Target, universal stress protein YxiE-like isoform X1 from Haliotis: MATAHELHTHENDAVSKGSRIVAVAIDGSTHSAYALDFFIDNIWTPRDYVIMVTVPELDSSIKHTWSEALFKFNKQNLATLMDEQVEKVNKDLHAAREKMRNRNVKGKVRAMFSSNVGHAICHAAEEEKAVFIIMGNRGHSMLRRTVTGSISNYVINHSKIPVMVCRQNH

Starting minibinder: SDEEKEKIAEEIAKEILELVKDPKIREIAKMAIEFLREHAEKKGSKERLVYYLSNLKQFLKMIQ

A model of the two together, with the target as the first chain:
């Protein structure tokens, strides 16, 4: 049975000569899941190598819990808080990796740590030499109140390569 | 690599202590950093340590 899950790169597939490298921003939301599905179903080709990029971020909804755990210095609460945040991200990454594996889509997962999520996405895409970035139109809020479109807007305005924002139909 | 992640963790810890101006809060931050290192080591993951410290830094930045 699997041991405790960690934020890490997925088992690396080799990058073939001539691969089209595509960055997909993943945050565990239904929006990023839709973007991944849309890419795989409609755009993907066998020569693609997919870089799944995640930027773990603090959920503002736990600000009070954080304050209680830290300033009362409650070790058990702090450990629980940290572990729950990690497990949430791992669960979402695991689902995305399983989808890619089941669809025989080559690639890897890359975690970036930054206070500026959009910048981290752009930076990761540049480092990996992706030819374009795919993302959902909305992800989980870093600070709930600021979330609507802010990350995708940042990426659109700052990316040096084409950006596709997939809007989920309703 | 583990070595790169340990370097990143050390940088974040230094940034946390530089960020916090209040001596009382700085001492709490020091204790939290040491605890989170211990907890991450128990989990066997340098990635967790980087994530834990990034979250601590982000929280402390939010409340200042």
């Amino acid at each position: 049975m699997a041991t405790a899950h960690e934020l890490h790169t997925h088992e690396n597939d080799a990058v073939s000569k001539g691969s089209r490298i595509v960055a997909v921003a993943i945050d565990g939301s239904t929006h990023s899941a839709y973007a991944l599905d849309f890419f795989i179903d409609n755009i993907w080709t066998p020569r693609d190598y997919v870089i799944m990029v995640t930027v773990p971020e603090l959920d503002s909804s736990i600000k009070h819990t954080w304050s209680e755990a830290l300033f009362k210095f409650n070790k058990q609460n702090l450990a629980t808080l940290m572990d729950e945040q990690v497990e949430k991200v791992n669960k979402d990454l695991h689902a995305a990796r399983e989808k890619m594996r089941n669809r025989n889509v080559k690639g890897k997962v890359r975690a970036m740590f930054s206070s500026n999520v959009g910048h981290a996405i752009c930076h990761a895409a540049e480092e990996e030499k992706a030819v374009f970035i795919i993302m959902g139109n909305r992800g989980h809020s870093m600070l709930r109140r600021t979330v609507t479109g802010s990350i995708s807007n940042y990426v659109i305005n700052h990316s040096k390569i084409p950006v596709m924002v997939c809007r989920q139909n309703h | 690599s583990d070595e790169e992640k340990e370097k990143i963790a050390e940088e974040i810890a230094k940034e946390i202590l530089e960020l916090v101006k209040d001596p009382k809060i700085r001492e709490i931050a020091k204790m939290a950093i040491e605890f989170l290192r211990e907890h991450a080591e128990k989990k066997g993951s340098k990635e967790r340590l980087v994530y834990y410290l990034s979250n601590l830094k982000q929280f402390l930045k939010m409340i200042q």

All structures and outcomes were computed rather than measured, with each effect derived by comparing predicted interfaces.

## Trial 1: Ala32→Ile

Ala32, in the binder's second helix, only grazed target Leu70, Phe73 and Leu78. Compared with the starting design, Ala32→Ile produced much looser predicted binding and was dropped. The variant could not be placed reliably on the target. Despite the hydrophobic surroundings, there was probably too little room for a branched side chain.

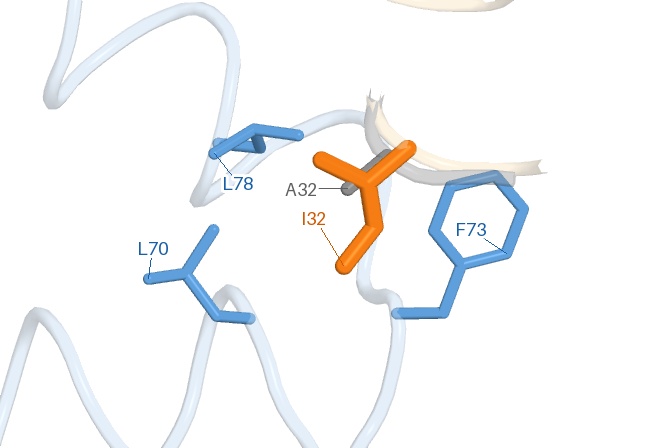
Ala32→Ile near target Leu70, Phe73 and Leu78, with the old side chain gray, the new one orange and target residues blue. Each close-up shows one of several predicted models, with close polar atoms joined by dashes; some don't hold up in repeat predictions, and the text doesn't count them.

## Trial 2: Lys43→Thr

Binder Lys43, also in the second helix, formed a salt bridge with target Asp83. Engineered into the starting design, Lys43→Thr roughly preserved predicted binding and was not adopted. Threonine made no lasting target contact. The bridge appeared dispensable, perhaps because binder His39, Arg48 and Tyr52 also engaged Asp83.

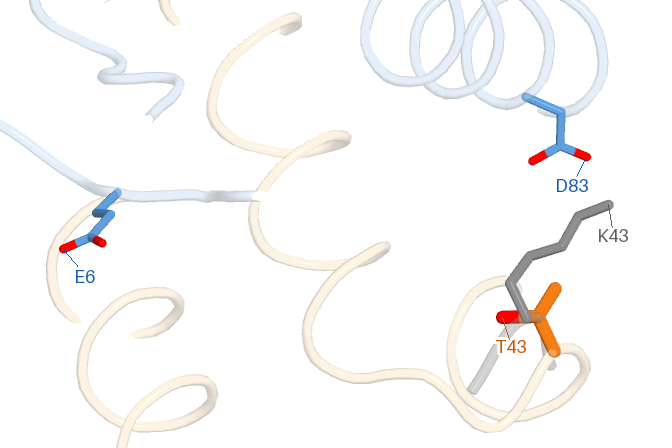
Lys43→Thr with target Glu6 and Asp83.

## Trial 3: His39→Tyr and Ser54→Ala

Binder His39 lay against target Ala79 and Asp83 and hydrogen-bonded to the latter, while Ser54, in the third helix, brushed target Phe113. Predicted binding with both swaps was likely better than that of the starting design, and both were carried forward.

Tyr39 kept the histidine's contacts, and Ala54 lightly touched target Ser114. Binder Asn55 gained a hydrogen bond to target Trp66, while binder Tyr52 lost one to target Asp83. A larger ring at 39 or alanine's preference for helices may have helped, but neither swap was tested alone.

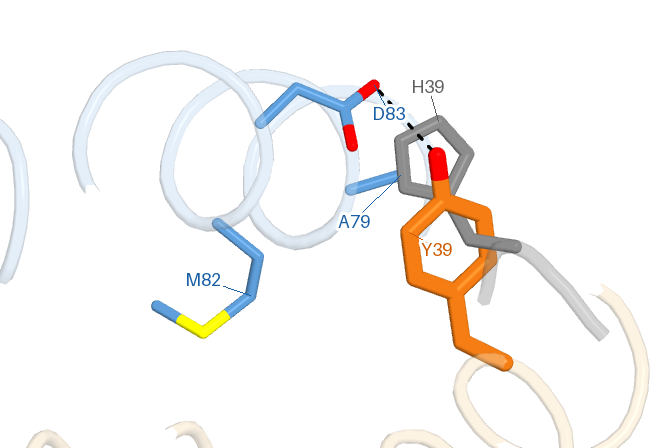
His39→Tyr with target Ala79, Met82 and Asp83.

## Trial 4: Glu15→Gln

Glu15, in the binder's first helix, had no persistent contact with the target. Compared with the best design so far, Glu15→Gln produced about equivalent predicted binding and was not kept. Glutamine just reached target Met1. The charge probably mattered little at what was then a peripheral position.

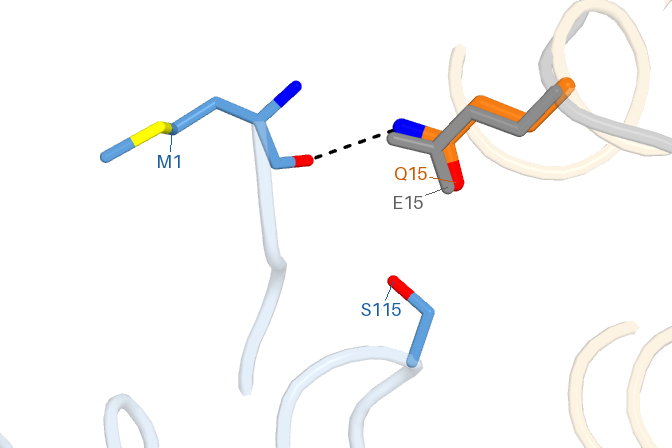
Glu15→Gln with target Met1 and Ser115.

## Trial 5: Phe59→Thr

Phe59, in the binder's third helix, nestled among target Leu58, Lys63, Trp66, Ser67, Leu70 and Phe71. Engineered into the best design so far, Phe59→Thr greatly loosened predicted binding and was dropped. Threonine retained only the Trp66 contact, and the binder shifted on the target. A small polar side chain probably could not cover the broad, largely hydrophobic patch that the ring had occupied.

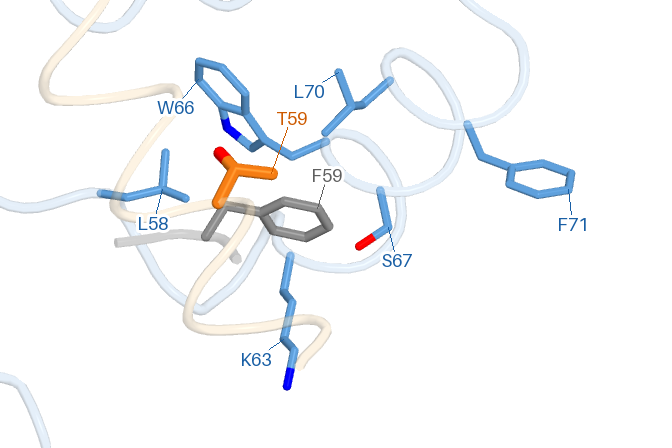
Phe59→Thr with target Leu58, Lys63, Trp66, Ser67, Leu70 and Phe71.

## Trial 6: Ala32→Phe

Binder Ala32 now made slight contact with target Leu70 and Phe73. Predicted binding for Ala32→Phe was likely far worse than that of the best design so far, so alanine stayed. No dependable bound arrangement emerged. As with isoleucine, the added bulk may have kept the helix from seating against the target.

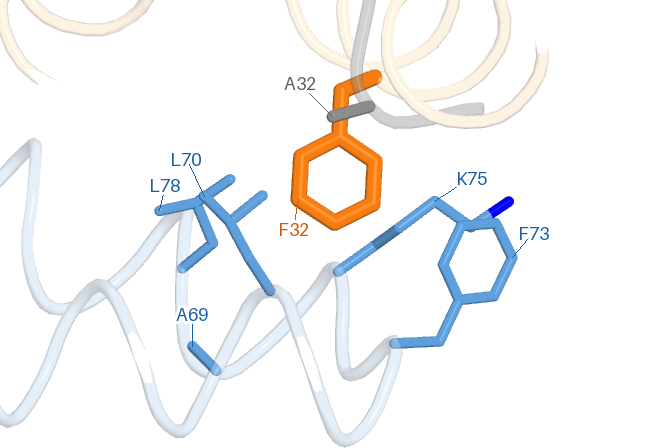
Ala32→Phe with target Leu70, Phe73 and Leu78.

## Trial 7: Ala32→Ile

Ala32→Ile was tried again at the binder position bordering target Leu70 and Phe73, now with Tyr39 and Ala54 present. Compared with the best design so far, it produced much looser predicted binding and was dropped. The placement was again uncertain, suggesting that the intervening swaps had opened no space here.

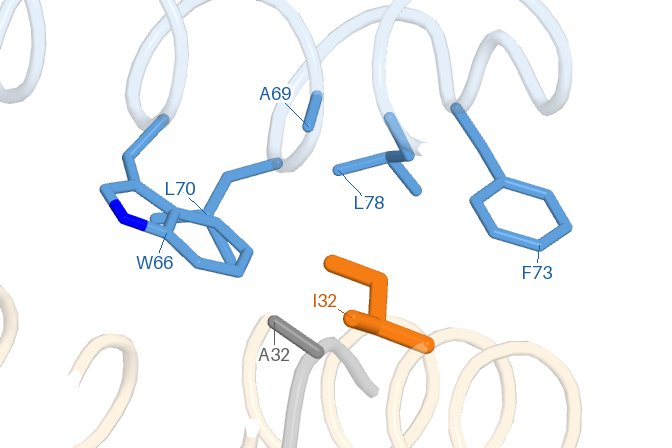
Ala32→Ile with target Trp66, Leu70, Phe73 and Leu78.

## Trial 8: Asn55→Phe

Asn55, in the binder's third helix, touched target Trp66 and Met82 and hydrogen-bonded to Trp66. Engineered into the best design so far, Asn55→Phe tightened predicted binding and was carried forward.

The ring contacted target Pro56, Leu58, Trp66, Gln85, Val86 and Phe113. The binder shifted, bringing Ile8, Glu11 and Ile12 of its first helix onto target His5, although binder Phe59 left target Phe71. Filling a mostly nonpolar pocket probably outweighed the lost hydrogen bond, and the newly engaged helix may have contributed.

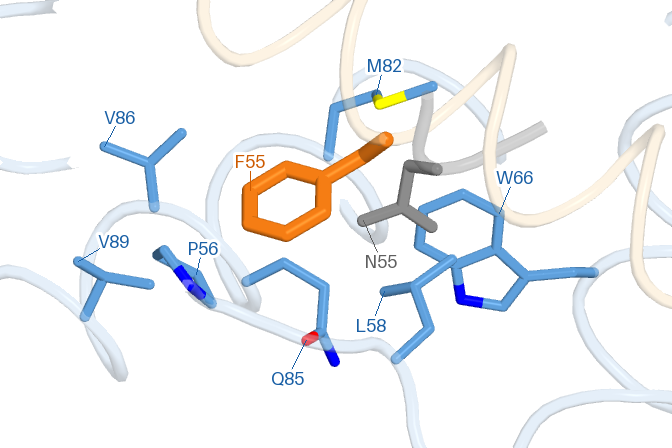
Asn55→Phe with target Pro56, Leu58, Trp66, Met82, Gln85 and Val86.

## Trial 9: Glu47→Arg

Glu47, near the start of the binder's third helix, rested against target Leu7. Predicted binding for Glu47→Arg was likely better than that of the best design so far, and the swap was carried forward.

Arginine lay against target His8. Binder Ile12, Lys57 and Gln58 gained contact with target Phe113, while binder Tyr51 lost it. The long side chain may have suited the target's N-terminal strand, but it formed no salt bridge, and the contacts did not single out a cause.

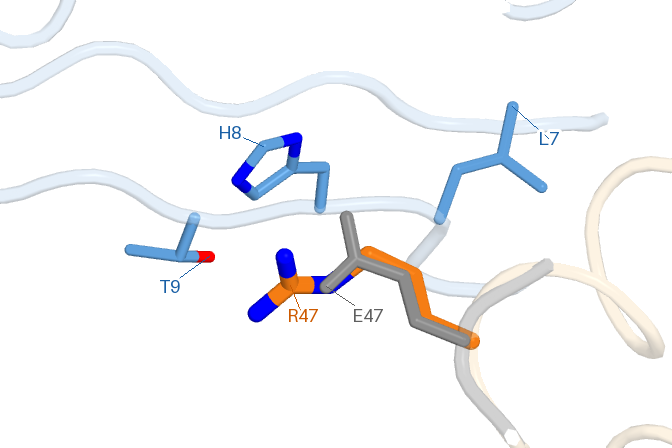
Glu47→Arg with target Leu7, His8 and Thr9.

## Trial 10: Arg48→His

Binder Arg48 formed salt bridges with target Asp83 and Glu87. Compared with the best design so far, Arg48→His produced about equivalent predicted binding and was not kept. The shorter histidine only skimmed target Asp83 and Val86. The lost bridges may have been worth little because water competes for exposed charges.

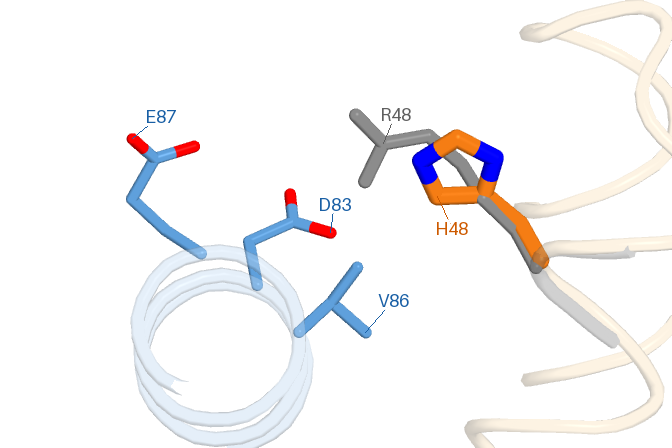
Arg48→His with target Asp83, Val86 and Glu87.

## Trial 11: Ala32→Leu and Phe55→Asp

Binder Ala32 grazed target Leu70, Phe73 and Leu78, while binder Phe55 sat against target Leu58, Trp66, Gln85 and Val86. Engineered into the best design so far, Ala32→Leu and Phe55→Asp together greatly loosened predicted binding, and both were dropped.

The complex could not be modelled with confidence. Leucine may have crowded position 32, and aspartate would have put a charge in a nonpolar pocket, but their effects could not be separated.

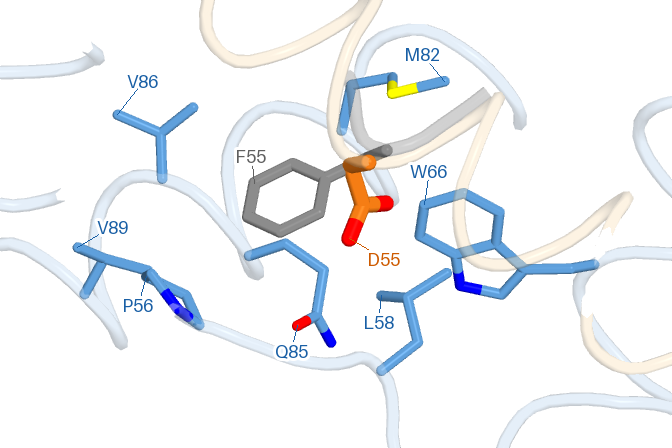
Phe55→Asp, with the variant laid onto the earlier design's pose, near target Leu58, Trp66, Gln85 and Val86.

## Trial 12: Tyr51→Asn

Binder Tyr51 contacted target Leu7, His8, Val86 and Val89 and hydrogen-bonded to His8. Predicted binding for Tyr51→Asn was likely about equal to that of the best design so far, and tyrosine was retained.

Asparagine still touched target Leu7 and Val86 and hydrogen-bonded to the Leu7 backbone. Binder Arg47 gained a hydrogen bond to target Asn90, and binder Phe55 reached target Val89. These adjustments may have offset the missing ring.

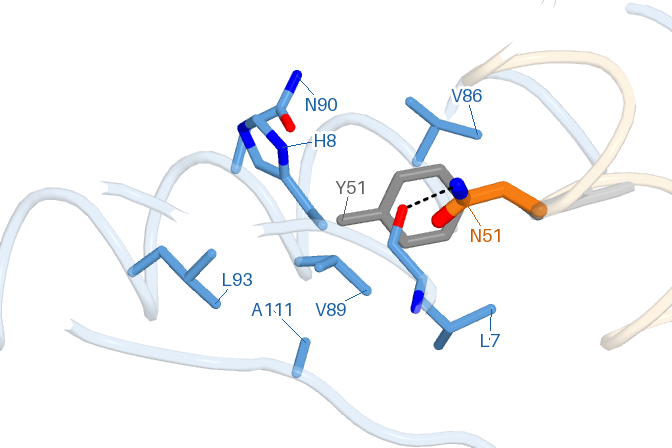
Tyr51→Asn with target Leu7, His8, Val86, Val89 and Asn90.

## Trial 13: Arg48→Met

Binder Arg48, still paired with target Asp83 and Glu87, was replaced by methionine. Compared with the best design so far, Arg48→Met produced about equivalent predicted binding and was not adopted. Methionine settled against target Val86. Together with the histidine result, this suggested that position 48 did not need a positive charge.

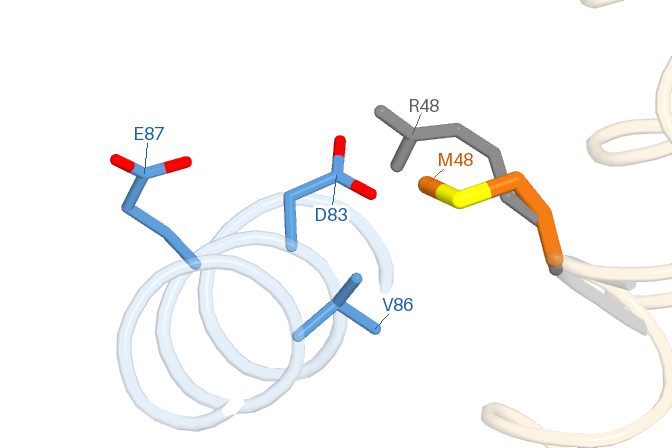
Arg48→Met with target Asp83, Val86 and Glu87.

## Trial 14: Leu56→Phe and Leu60→Lys

In the binder's third helix, Leu56 pressed against target Leu70, which Leu60 touched only lightly. Engineered into the best design so far, Leu56→Phe and Leu60→Lys together greatly loosened predicted binding and were dropped.

Phe56 kept target Leu70 and added Met82, while Lys60 had no lasting target contact. Binder Ile12 and Ile25 lost target Phe113 and Phe71, respectively. Either the larger ring or the new charge could have disturbed the packing of the binder's helices.

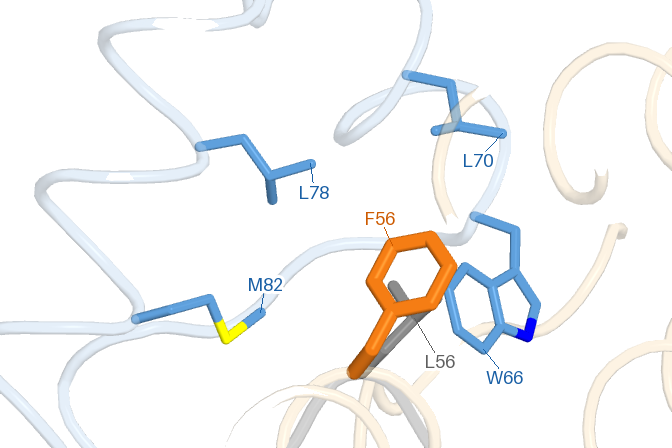
Leu56→Phe with target Trp66, Leu70, Leu78 and Met82.

## Trial 15: Tyr39→Phe

Binder Tyr39 covered target Ala79 and Asp83 and hydrogen-bonded to the latter. Predicted binding for Tyr39→Phe was likely about equal to that of the best design so far, so tyrosine stayed. Phenylalanine kept both packing contacts without the hydrogen bond, suggesting that the hydroxyl added little.

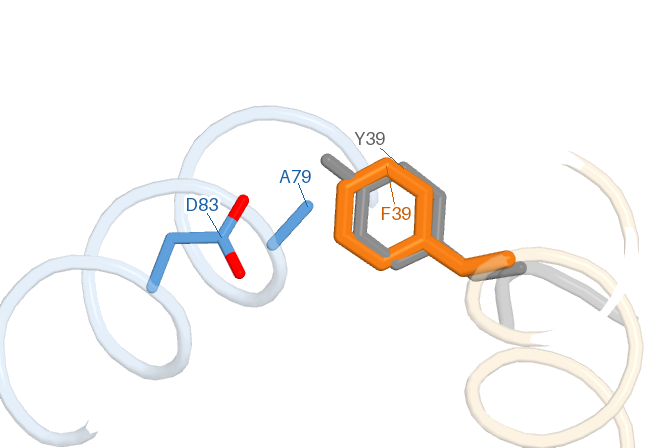
Tyr39→Phe with target Ala79 and Asp83.

## Trial 16: Glu11→Ala

Glu11, in the binder's first helix, leaned on target His5. Compared with the best design so far, Glu11→Ala produced about equivalent predicted binding and was not kept. Alanine scarcely reached His5, and binder Phe55 picked up target Met82. The glutamate was probably dispensable because binder Ile8 and Ile12 also touched His5.

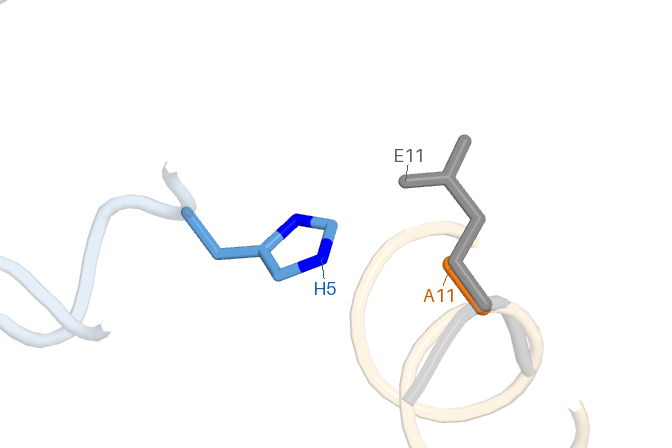
Glu11→Ala with target His5.

## Trial 17: Phe55→Trp

Binder Phe55 occupied the pocket lined by target Leu58, Trp66, Gln85 and Val86. Engineered into the best design so far, Phe55→Trp greatly loosened predicted binding and was dropped.

Tryptophan kept those contacts and added target Val89. However, binder Glu11 and Ile12 came away from target His5, and binder Glu15 lost a hydrogen bond to target Thr3. The larger ring may have overfilled the pocket and displaced the first helix.

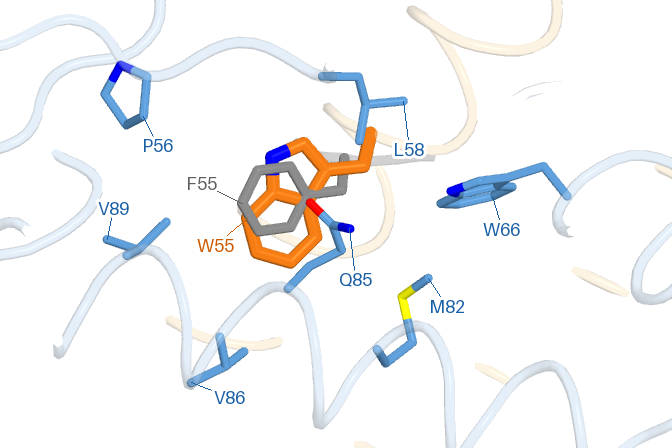
Phe55→Trp with target Leu58, Trp66, Gln85, Val86 and Val89.

## Final design

The overall best design, from trial 9, carried His39→Tyr, Glu47→Arg, Ser54→Ala and Asn55→Phe. Its interface was modelled with confidence, and its predicted binding was far better than that of the starting design.

Final sequence: SDEEKEKIAEEIAKEILELVKDPKIREIAKMAIEFLREYAEKKGSKRRLVYYLAFLKQFLKMIQ

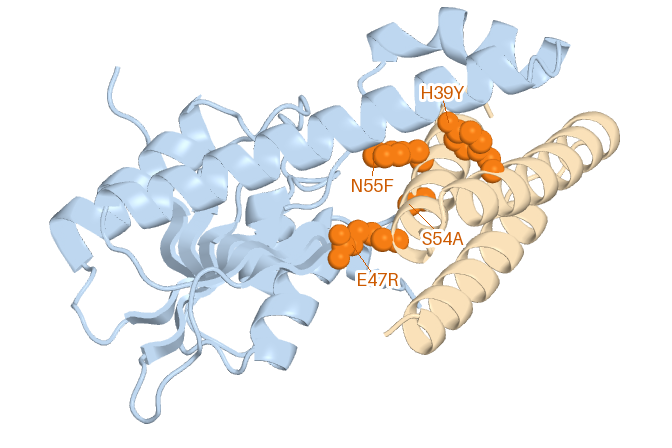
The final complex, with the target pale blue, the binder pale orange and side chains that differ from the start as orange spheres.

The predictions favored a hydrophobic centre of well-matched size. Binder Phe59 covered the target helix around Trp66 and Leu70, and binder Phe55 filled the pocket between target Leu58, Trp66 and Val86. Binder position 32 favored a small alanine facing target Leu70, Phe73 and Leu78. Toward the edges, arginine was preferred to glutamate at binder position 47, beside target His8. Binder Tyr39 and Ala54 helped as a pair, with phenylalanine serving about as well at 39.

Several polar contacts were negotiable in the models. The salt bridges of binder Lys43 and Arg48 could each be removed, though they were never removed together, and binder positions 11 and 51 accepted smaller residues. The predictions argued against bulk at binder position 32, a small polar residue at 59, a ring as large as tryptophan at 55, and the combination of Phe56 with Lys60.